Designing an antibody Fv against a Salipiger AsnC family protein

The surface this antibody Fv covers on its target, an AsnC family protein from Salipiger, spans helices, strands and connecting loops, mixing charged side chains with hydrophobic ones. All structures and outcomes here are computed, so each verdict on binding is a prediction from a modeled interface and not a measurement.

Target sequence: MTTCVFVQIRCTPGTTYKVAEDIALKEIHSELYSTSGEWDLLVKLYIPDDADIGHYINENLADVKHIERTLTTLTFKAF

Starting Fv: VH: EVQLLESGGGLVQPGGSLRLSCAASGFTFGANPMSWVRQAPGKGLEWVSAIIWFTGSSYYADSVKGRFTISRDNSKNTLYLQMNSLRAEDTAVYYCAKKDRGPKYWGQGTLVTVSS VL: DIQMTQSPSSLSASVGDRVTITCRASQSVRYYLNWYQQKPGKAPKLLIYAAKNLSSGVPSRFSGSGSGTDFTLTISSLQPEDFATYYCQQHYDPDNRTFGQGTKVEIK

Co-folded model of the target and the binder:
Amino acid sequence: MTTCVFVQIRCTPGTTYKVAEDIALKEIHSELYSTSGEWDLLVKLYIPDDADIGHYINENLADVKHIERTLTTLTFKAF
Amino acid sequence: EVQLLESGGGLVQPGGSLRLSCAASGFTFGANPMSWVRQAPGKGLEWVSAIIWFTGSSYYADSVKGRFTISRDNSKNTLYLQMNSLRAEDTAVYYCAKKDRGPKYWGQGTLVTVSS
Amino acid sequence: DIQMTQSPSSLSASVGDRVTITCRASQSVRYYLNWYQQKPGKAPKLLIYAAKNLSSGVPSRFSGSGSGTDFTLTISSLQPEDFATYYCQQHYDPDNRTFGQGTKVEIK
């Protein structure tokens, strides 16, 4: 079983496409978008239920340069 | 519907060159990473190369680094693999694939035979 | 290079059987592990991505488990159309995206 999670990412100015490339190479996301407003990228993930969600996200993003901050949103039910 | 069609395979001598083409339709060609995977006759799958469309960054297996070049022409919706300094061990069916969390959509393949 | 070893190399099973295929990495690939199905004369088809996530359009009888070095593909009730060769692939290293050698599943 897996849990659906959204991660919003703020990138250093001018680096959004490089950050997106580094995430795309991991091939773990369901969807990846560039976005307007205060966030630059939106990542949809399905995380295995036996994984620590925070650890899973940190491990996959720790080696990605140019990330200034992230916001992770857990989901509970899809309608 | 996503469709991928490889072409350009054939018989070539060792040390020779070929350029493979992959004609793509049914999606925005530049929106997703694309790759080449090969399969020697009667053998398993081997990843060859990938390209990230929005940066143009290219990645290669060690076995082909320096000899093969992946590229694309977005105006023709075509992915290319330029293969130089071909060796007998490059003999395989070559597939192009469109990634969507791994290579998900694949062409039918084009055979490359490298022999004297 | 990260080596991927599949077990068994081949198996025969009856329709309705539970089939388990394993894949072992020579070092941790975390969750960067895909499973593919290839039928004779056809291009491969993605079944599972990120070790456990079912690709869209893949029947729910397929499931993946594991992380790190040990991974399993399970078919809960084997169907006649599941006759194929199955491959795991790691992509932890972007320049070394190795496949396992394959597991051939034959229907008795």

Numbering is sequential along each chain. Binder residues are marked VH or VL, and unmarked residues belong to the target. Each variant is compared with the parent sequence, the best design up to that point.

What does VH Ser57Tyr do in CDR-H2?

Prediction: It is disfavored by the calculation. The serine hydrogen-bonds to Glu21 on a target helix. A bulky ring may not fit there, but the variant cannot be placed reliably, so its contacts are unknown.

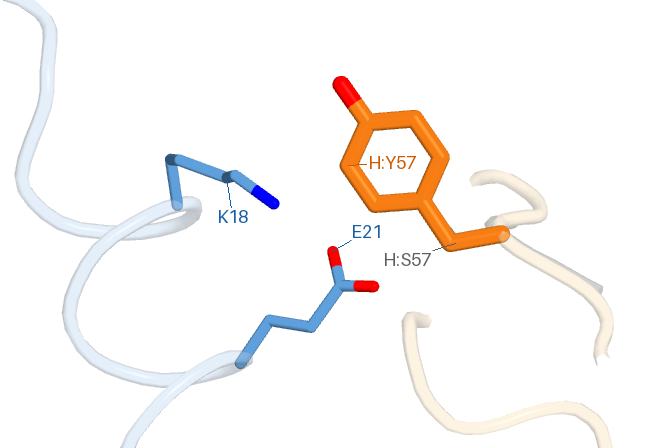
VH Ser57Tyr overlaid on the parent pose near Lys18 and Glu21, with the old side chain gray, the new one orange and target residues blue. In every panel, a dashed line is a polar contact in that particular model; the text counts only contacts that most of the models share.

How does VH Tyr59Arg + VL Asn53Phe fare?

Prediction: The calculation is essentially indifferent. VH Arg59 still touches Leu25 but lacks the tyrosine's hydrogen bond to Glu21. VL Phe53 trades a bond to the Tyr46 backbone for contact with Thr2 and Pro48. New packing may offset the lost polar contacts.

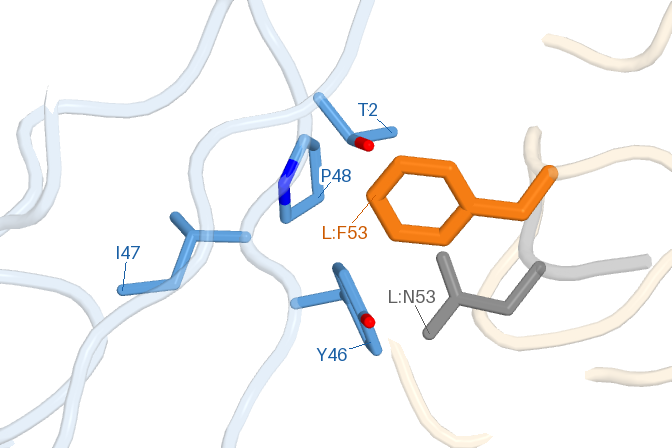
VL Asn53Phe with Thr2, Tyr46, Ile47 and Pro48.

What follows from VH Arg101Asn in CDR-H3?

Prediction: This mutation is favored and enters the parent sequence. Arginine rests against Ser30, whereas asparagine meets Glu31 and Tyr33 and hydrogen-bonds to the Leu32 backbone. VH Lys99 and VH Gly102 gain bonds to the backbone of His29 and Ser30, respectively, suggesting that the shorter side chain lets the loop settle along this strand.

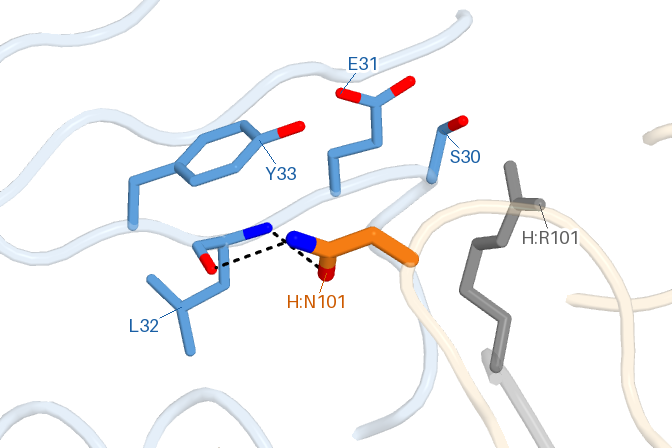
VH Arg101Asn beside Ser30, Glu31, Leu32 and Tyr33, with the old binder overlaid on the new pose.

What is the effect of VH Ser57Gly + VL Tyr32Asp?

Prediction: The calculation disfavors the pair. Glycine gives up the hydrogen bond to Glu21. Aspartate forms a salt bridge with Lys26 but loses the tyrosine's packing against Lys26 and Ile28 and its bond to Asn60. CDR-H3 also loses backbone bonds to the strand, so the cost could arise in several places.

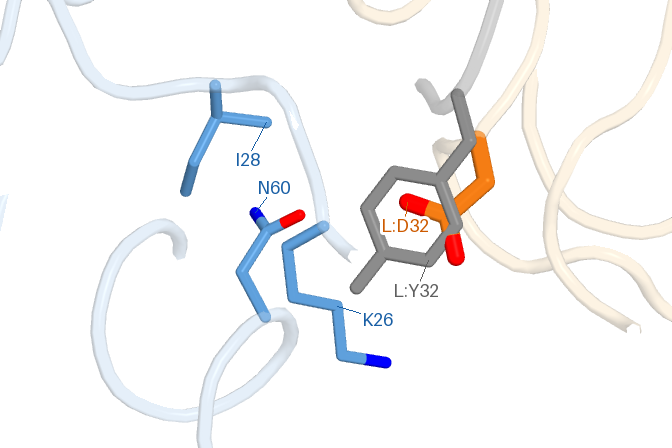
VL Tyr32Asp with Lys26, Ile28 and Asn60.

How does VL Asn53Thr + VL His91Leu compare?

Prediction: The variant is favored, and both mutations carry forward. Threonine keeps the bond to the Tyr46 backbone and adds one to Tyr56. Leucine loses the histidine's bond to the Lys26 backbone but still lies against Lys26 and Glu27. Elsewhere, VL Arg30 gains a salt bridge with Glu59 and no longer sits near the like-charged Lys26. Better charge pairing may contribute, though neither mutation can be credited alone.

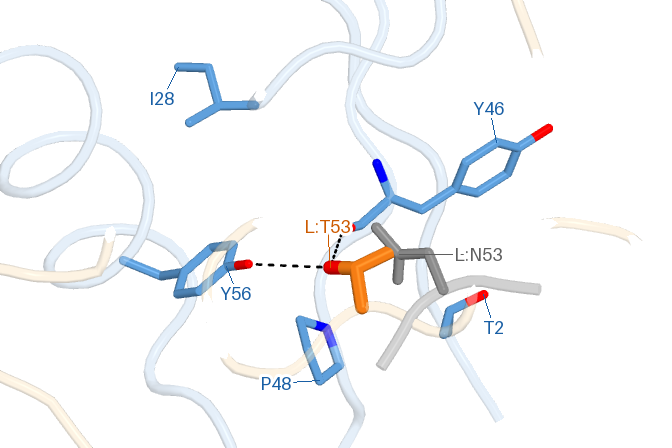
VL Asn53Thr with Tyr46, Pro48 and Tyr56.

What happens with VH Thr55Met + VH Tyr59Lys?

Prediction: This combination is disfavored. Both original hydroxyls hydrogen-bond to Glu21. Methionine instead leans on Tyr17, while lysine only grazes Glu21 and Leu25. Stripping donors from the carboxylate is a likely cost.

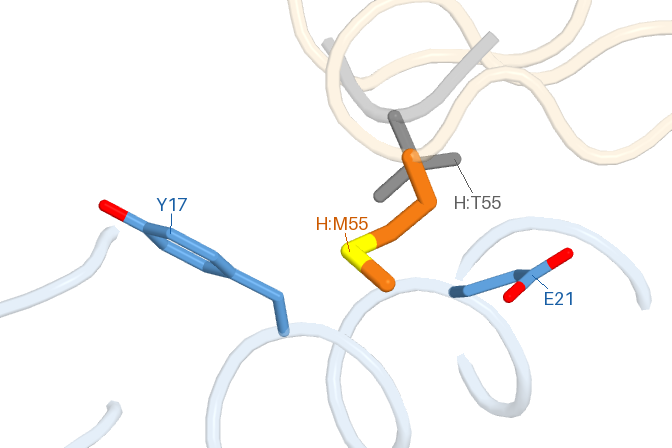
VH Thr55Met with Tyr17 and Glu21.

Where does VH Ser57Thr + VL Lys52Leu stand?

Prediction: Favored by the calculation, it becomes the parent sequence. Threonine preserves the hydrogen bond to Glu21 and, with its extra methyl group, adds packing there. Leucine gives up a salt bridge with Asp50 but keeps contact with Pro48 and reaches Tyr56. A closer nonpolar fit at either site could explain the gain.

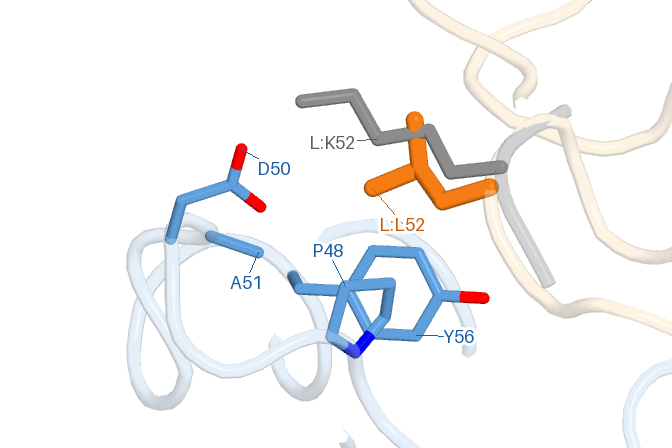
VL Lys52Leu with Pro48, Asp50, Ala51 and Tyr56.

What does VH Phe54Arg + VL Pro94Tyr bring?

Prediction: The outcome is about even, and the parent sequence stays. Arginine retains contact with Tyr17 and exchanges the ring's packing against Ala20 and Glu21 for a salt bridge with Glu21. Where proline only brushes Leu25, tyrosine rests against it and bonds to Lys26 and the Asp22 backbone. VH Thr55 loses its hold on Glu21, however, so gains and losses may cancel.

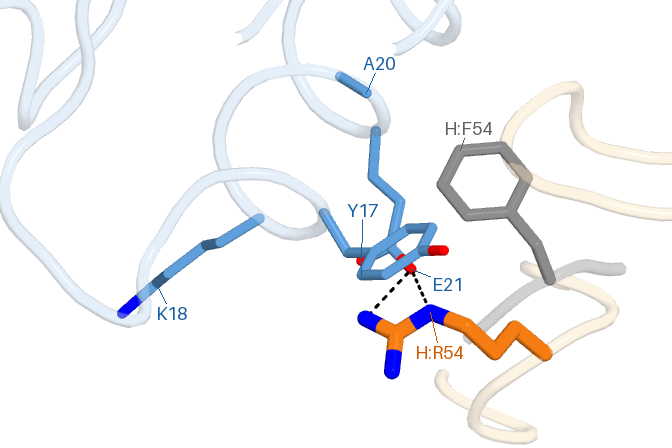
VH Phe54Arg with Tyr17, Ala20 and Glu21.

How is VH Thr55Ser + VL Leu91Val judged?

Prediction: It is neither favored nor disfavored. Serine keeps the Glu21 hydrogen bond while shedding contact with Tyr17, and valine touches Lys26 and Glu27 as leucine does. The smaller side chains seem to preserve what matters, but they are not adopted.

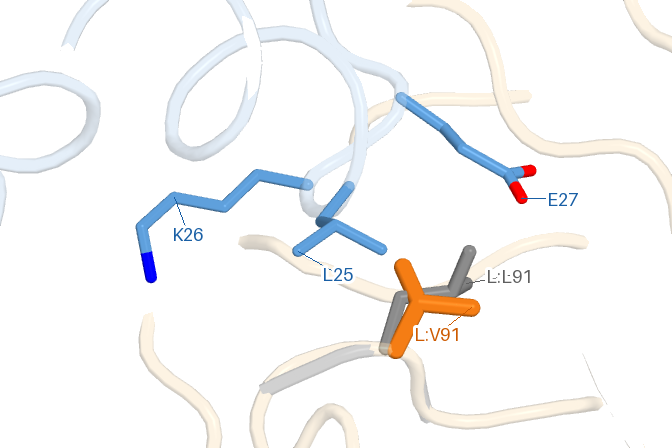
VL Leu91Val with Leu25, Lys26 and Glu27.

What comes of VL Tyr49Leu + VL Leu52Trp?

Prediction: The calculation disfavors it. VL Leu49, in the framework, keeps contact with Ile28 and adds His29, while tryptophan retains Pro48 but loses Tyr56. VL Tyr31, VL Tyr32 and VL Tyr92 lose contacts with His55, Glu59 and Asp63, respectively, which suggests a less settled light chain.

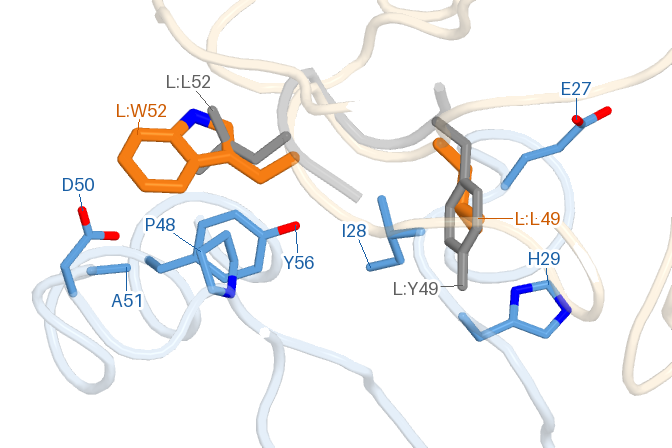
VL Tyr49Leu + VL Leu52Trp with Ile28, His29, Pro48 and Tyr56.

How does VL Asn34Asp + VL Leu52Met turn out?

Prediction: The pair is disfavored. Methionine meets Pro48 and Tyr56 just as leucine does. Aspartate replaces a hydrogen bond to Glu27 with a negative charge beside that carboxylate. Repulsion is the likelier cause, although the mutations are not tested separately.

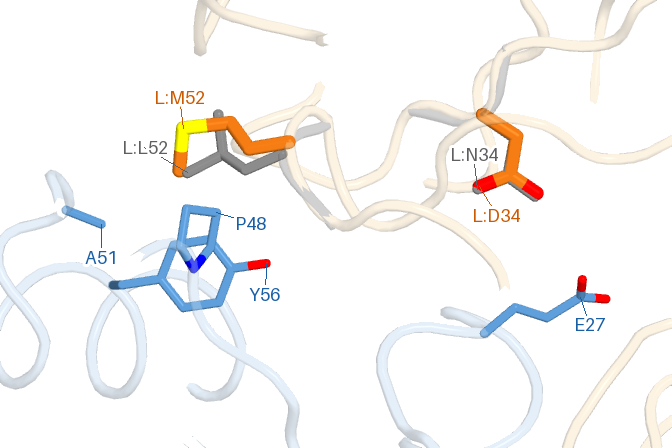
VL Asn34Asp + VL Leu52Met with Glu27, Pro48 and Tyr56.

What about VL Tyr32Gln + VL Tyr49Glu?

Prediction: This variant is strongly disfavored. Glutamine engages Lys26 but abandons the ring's contacts with Ile28 and Asn60 and the bonds to the Glu59 and Asn60 backbone. Glutamate scarcely reaches the target, so Ile28 loses both tyrosines. Uncovering this hydrophobic residue probably contributes to the large penalty.

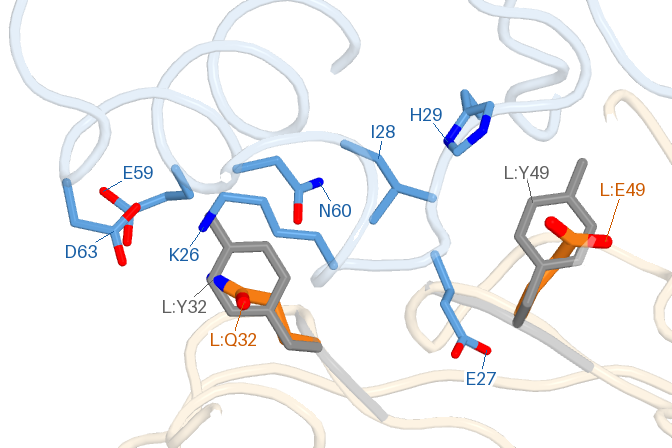
VL Tyr32Gln + VL Tyr49Glu with Lys26, Ile28, Glu59 and Asn60.

What results from VH Lys99Phe + VL Arg30Ser?

Prediction: The calculation disfavors the change. Phenylalanine touches Glu27 and His29 but cannot make the lysine's bond to the His29 backbone. Serine bonds to the Glu59 backbone in place of salt bridges with Glu59 and Asp63. Removing positive charges plausibly suits this acidic surface poorly.

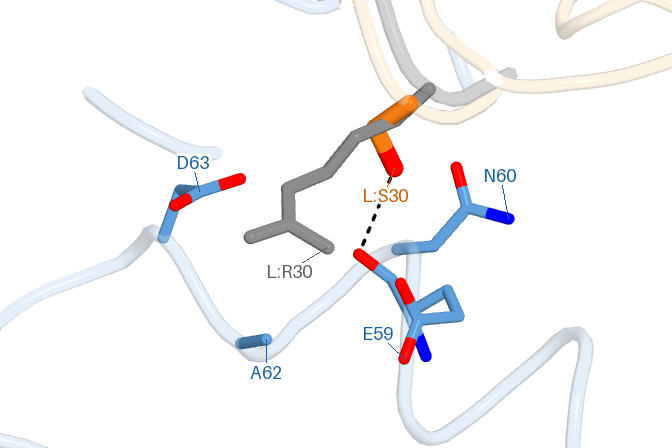
VL Arg30Ser with Glu59, Asn60 and Asp63.

How does VL Arg97His fare in CDR-L3?

Prediction: Little changes, and the parent sequence is kept. Histidine stays against Leu25 but loses the bond to its backbone and the salt bridge with Glu27. The contacts do not explain why this is tolerated.

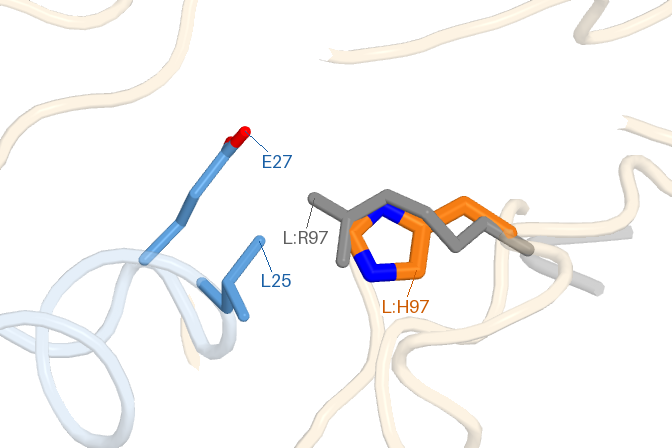
VL Arg97His with Leu25 and Glu27.

What does VH Thr55Ser do alone?

Prediction: The result is neutral, and the mutation is not retained. Serine again keeps the hydrogen bond to Glu21 without the threonine's packing against Tyr17 and Glu21, while VL Thr53 regains a bond to Tyr56. The methyl group appears dispensable.

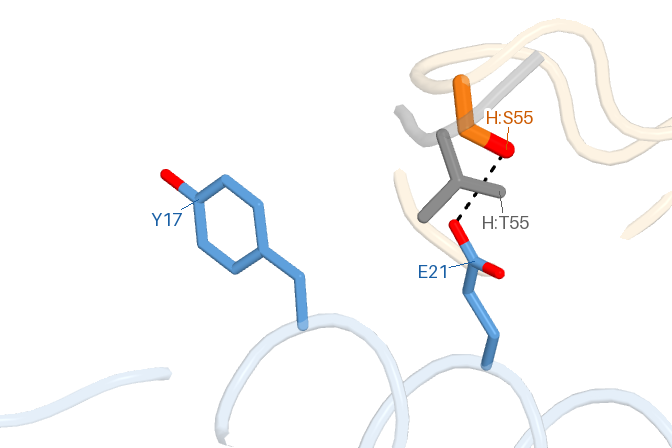
VH Thr55Ser with Tyr17 and Glu21.

The best design overall carries VH Ser57Thr + VH Arg101Asn + VL Lys52Leu + VL Asn53Thr + VL His91Leu. The calculation strongly favors it over the start, and its interface is predicted with confidence.

Final Fv: VH: EVQLLESGGGLVQPGGSLRLSCAASGFTFGANPMSWVRQAPGKGLEWVSAIIWFTGTSYYADSVKGRFTISRDNSKNTLYLQMNSLRAEDTAVYYCAKKDNGPKYWGQGTLVTVSS VL: DIQMTQSPSSLSASVGDRVTITCRASQSVRYYLNWYQQKPGKAPKLLIYAALTLSSGVPSRFSGSGSGTDFTLTISSLQPEDFATYYCQQLYDPDNRTFGQGTKVEIK

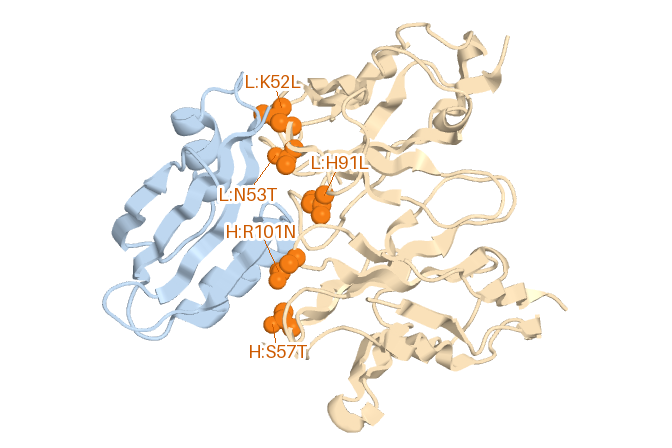
The final complex, with the target pale blue, the binder pale orange and side chains that differ from the start as orange spheres.

Against this target, the predictions favor hydroxyl groups around Glu21: threonine or serine at VH 55 and VH 57, and tyrosine at VH 59. Along the strand from His29 to Tyr33, they prefer asparagine to arginine at VH 101, the only gain traced to a single mutation. They also favor tyrosines at VL 32 and VL 49 over Ile28, leucine at VL 52 against Pro48 and Tyr56, threonine at VL 53 by Tyr46, and an aliphatic residue at VL 91. Positive side chains at VH 99 and VL 30 appear to suit the nearby acidic residues. Most of these preferences are inferred from paired mutations. The predictions argue against a bulky ring at VH 57, removing several donors from Glu21 without compensating contacts, an acidic side chain beside Glu27 and, above all, replacing both tyrosines over Ile28 with polar or charged residues.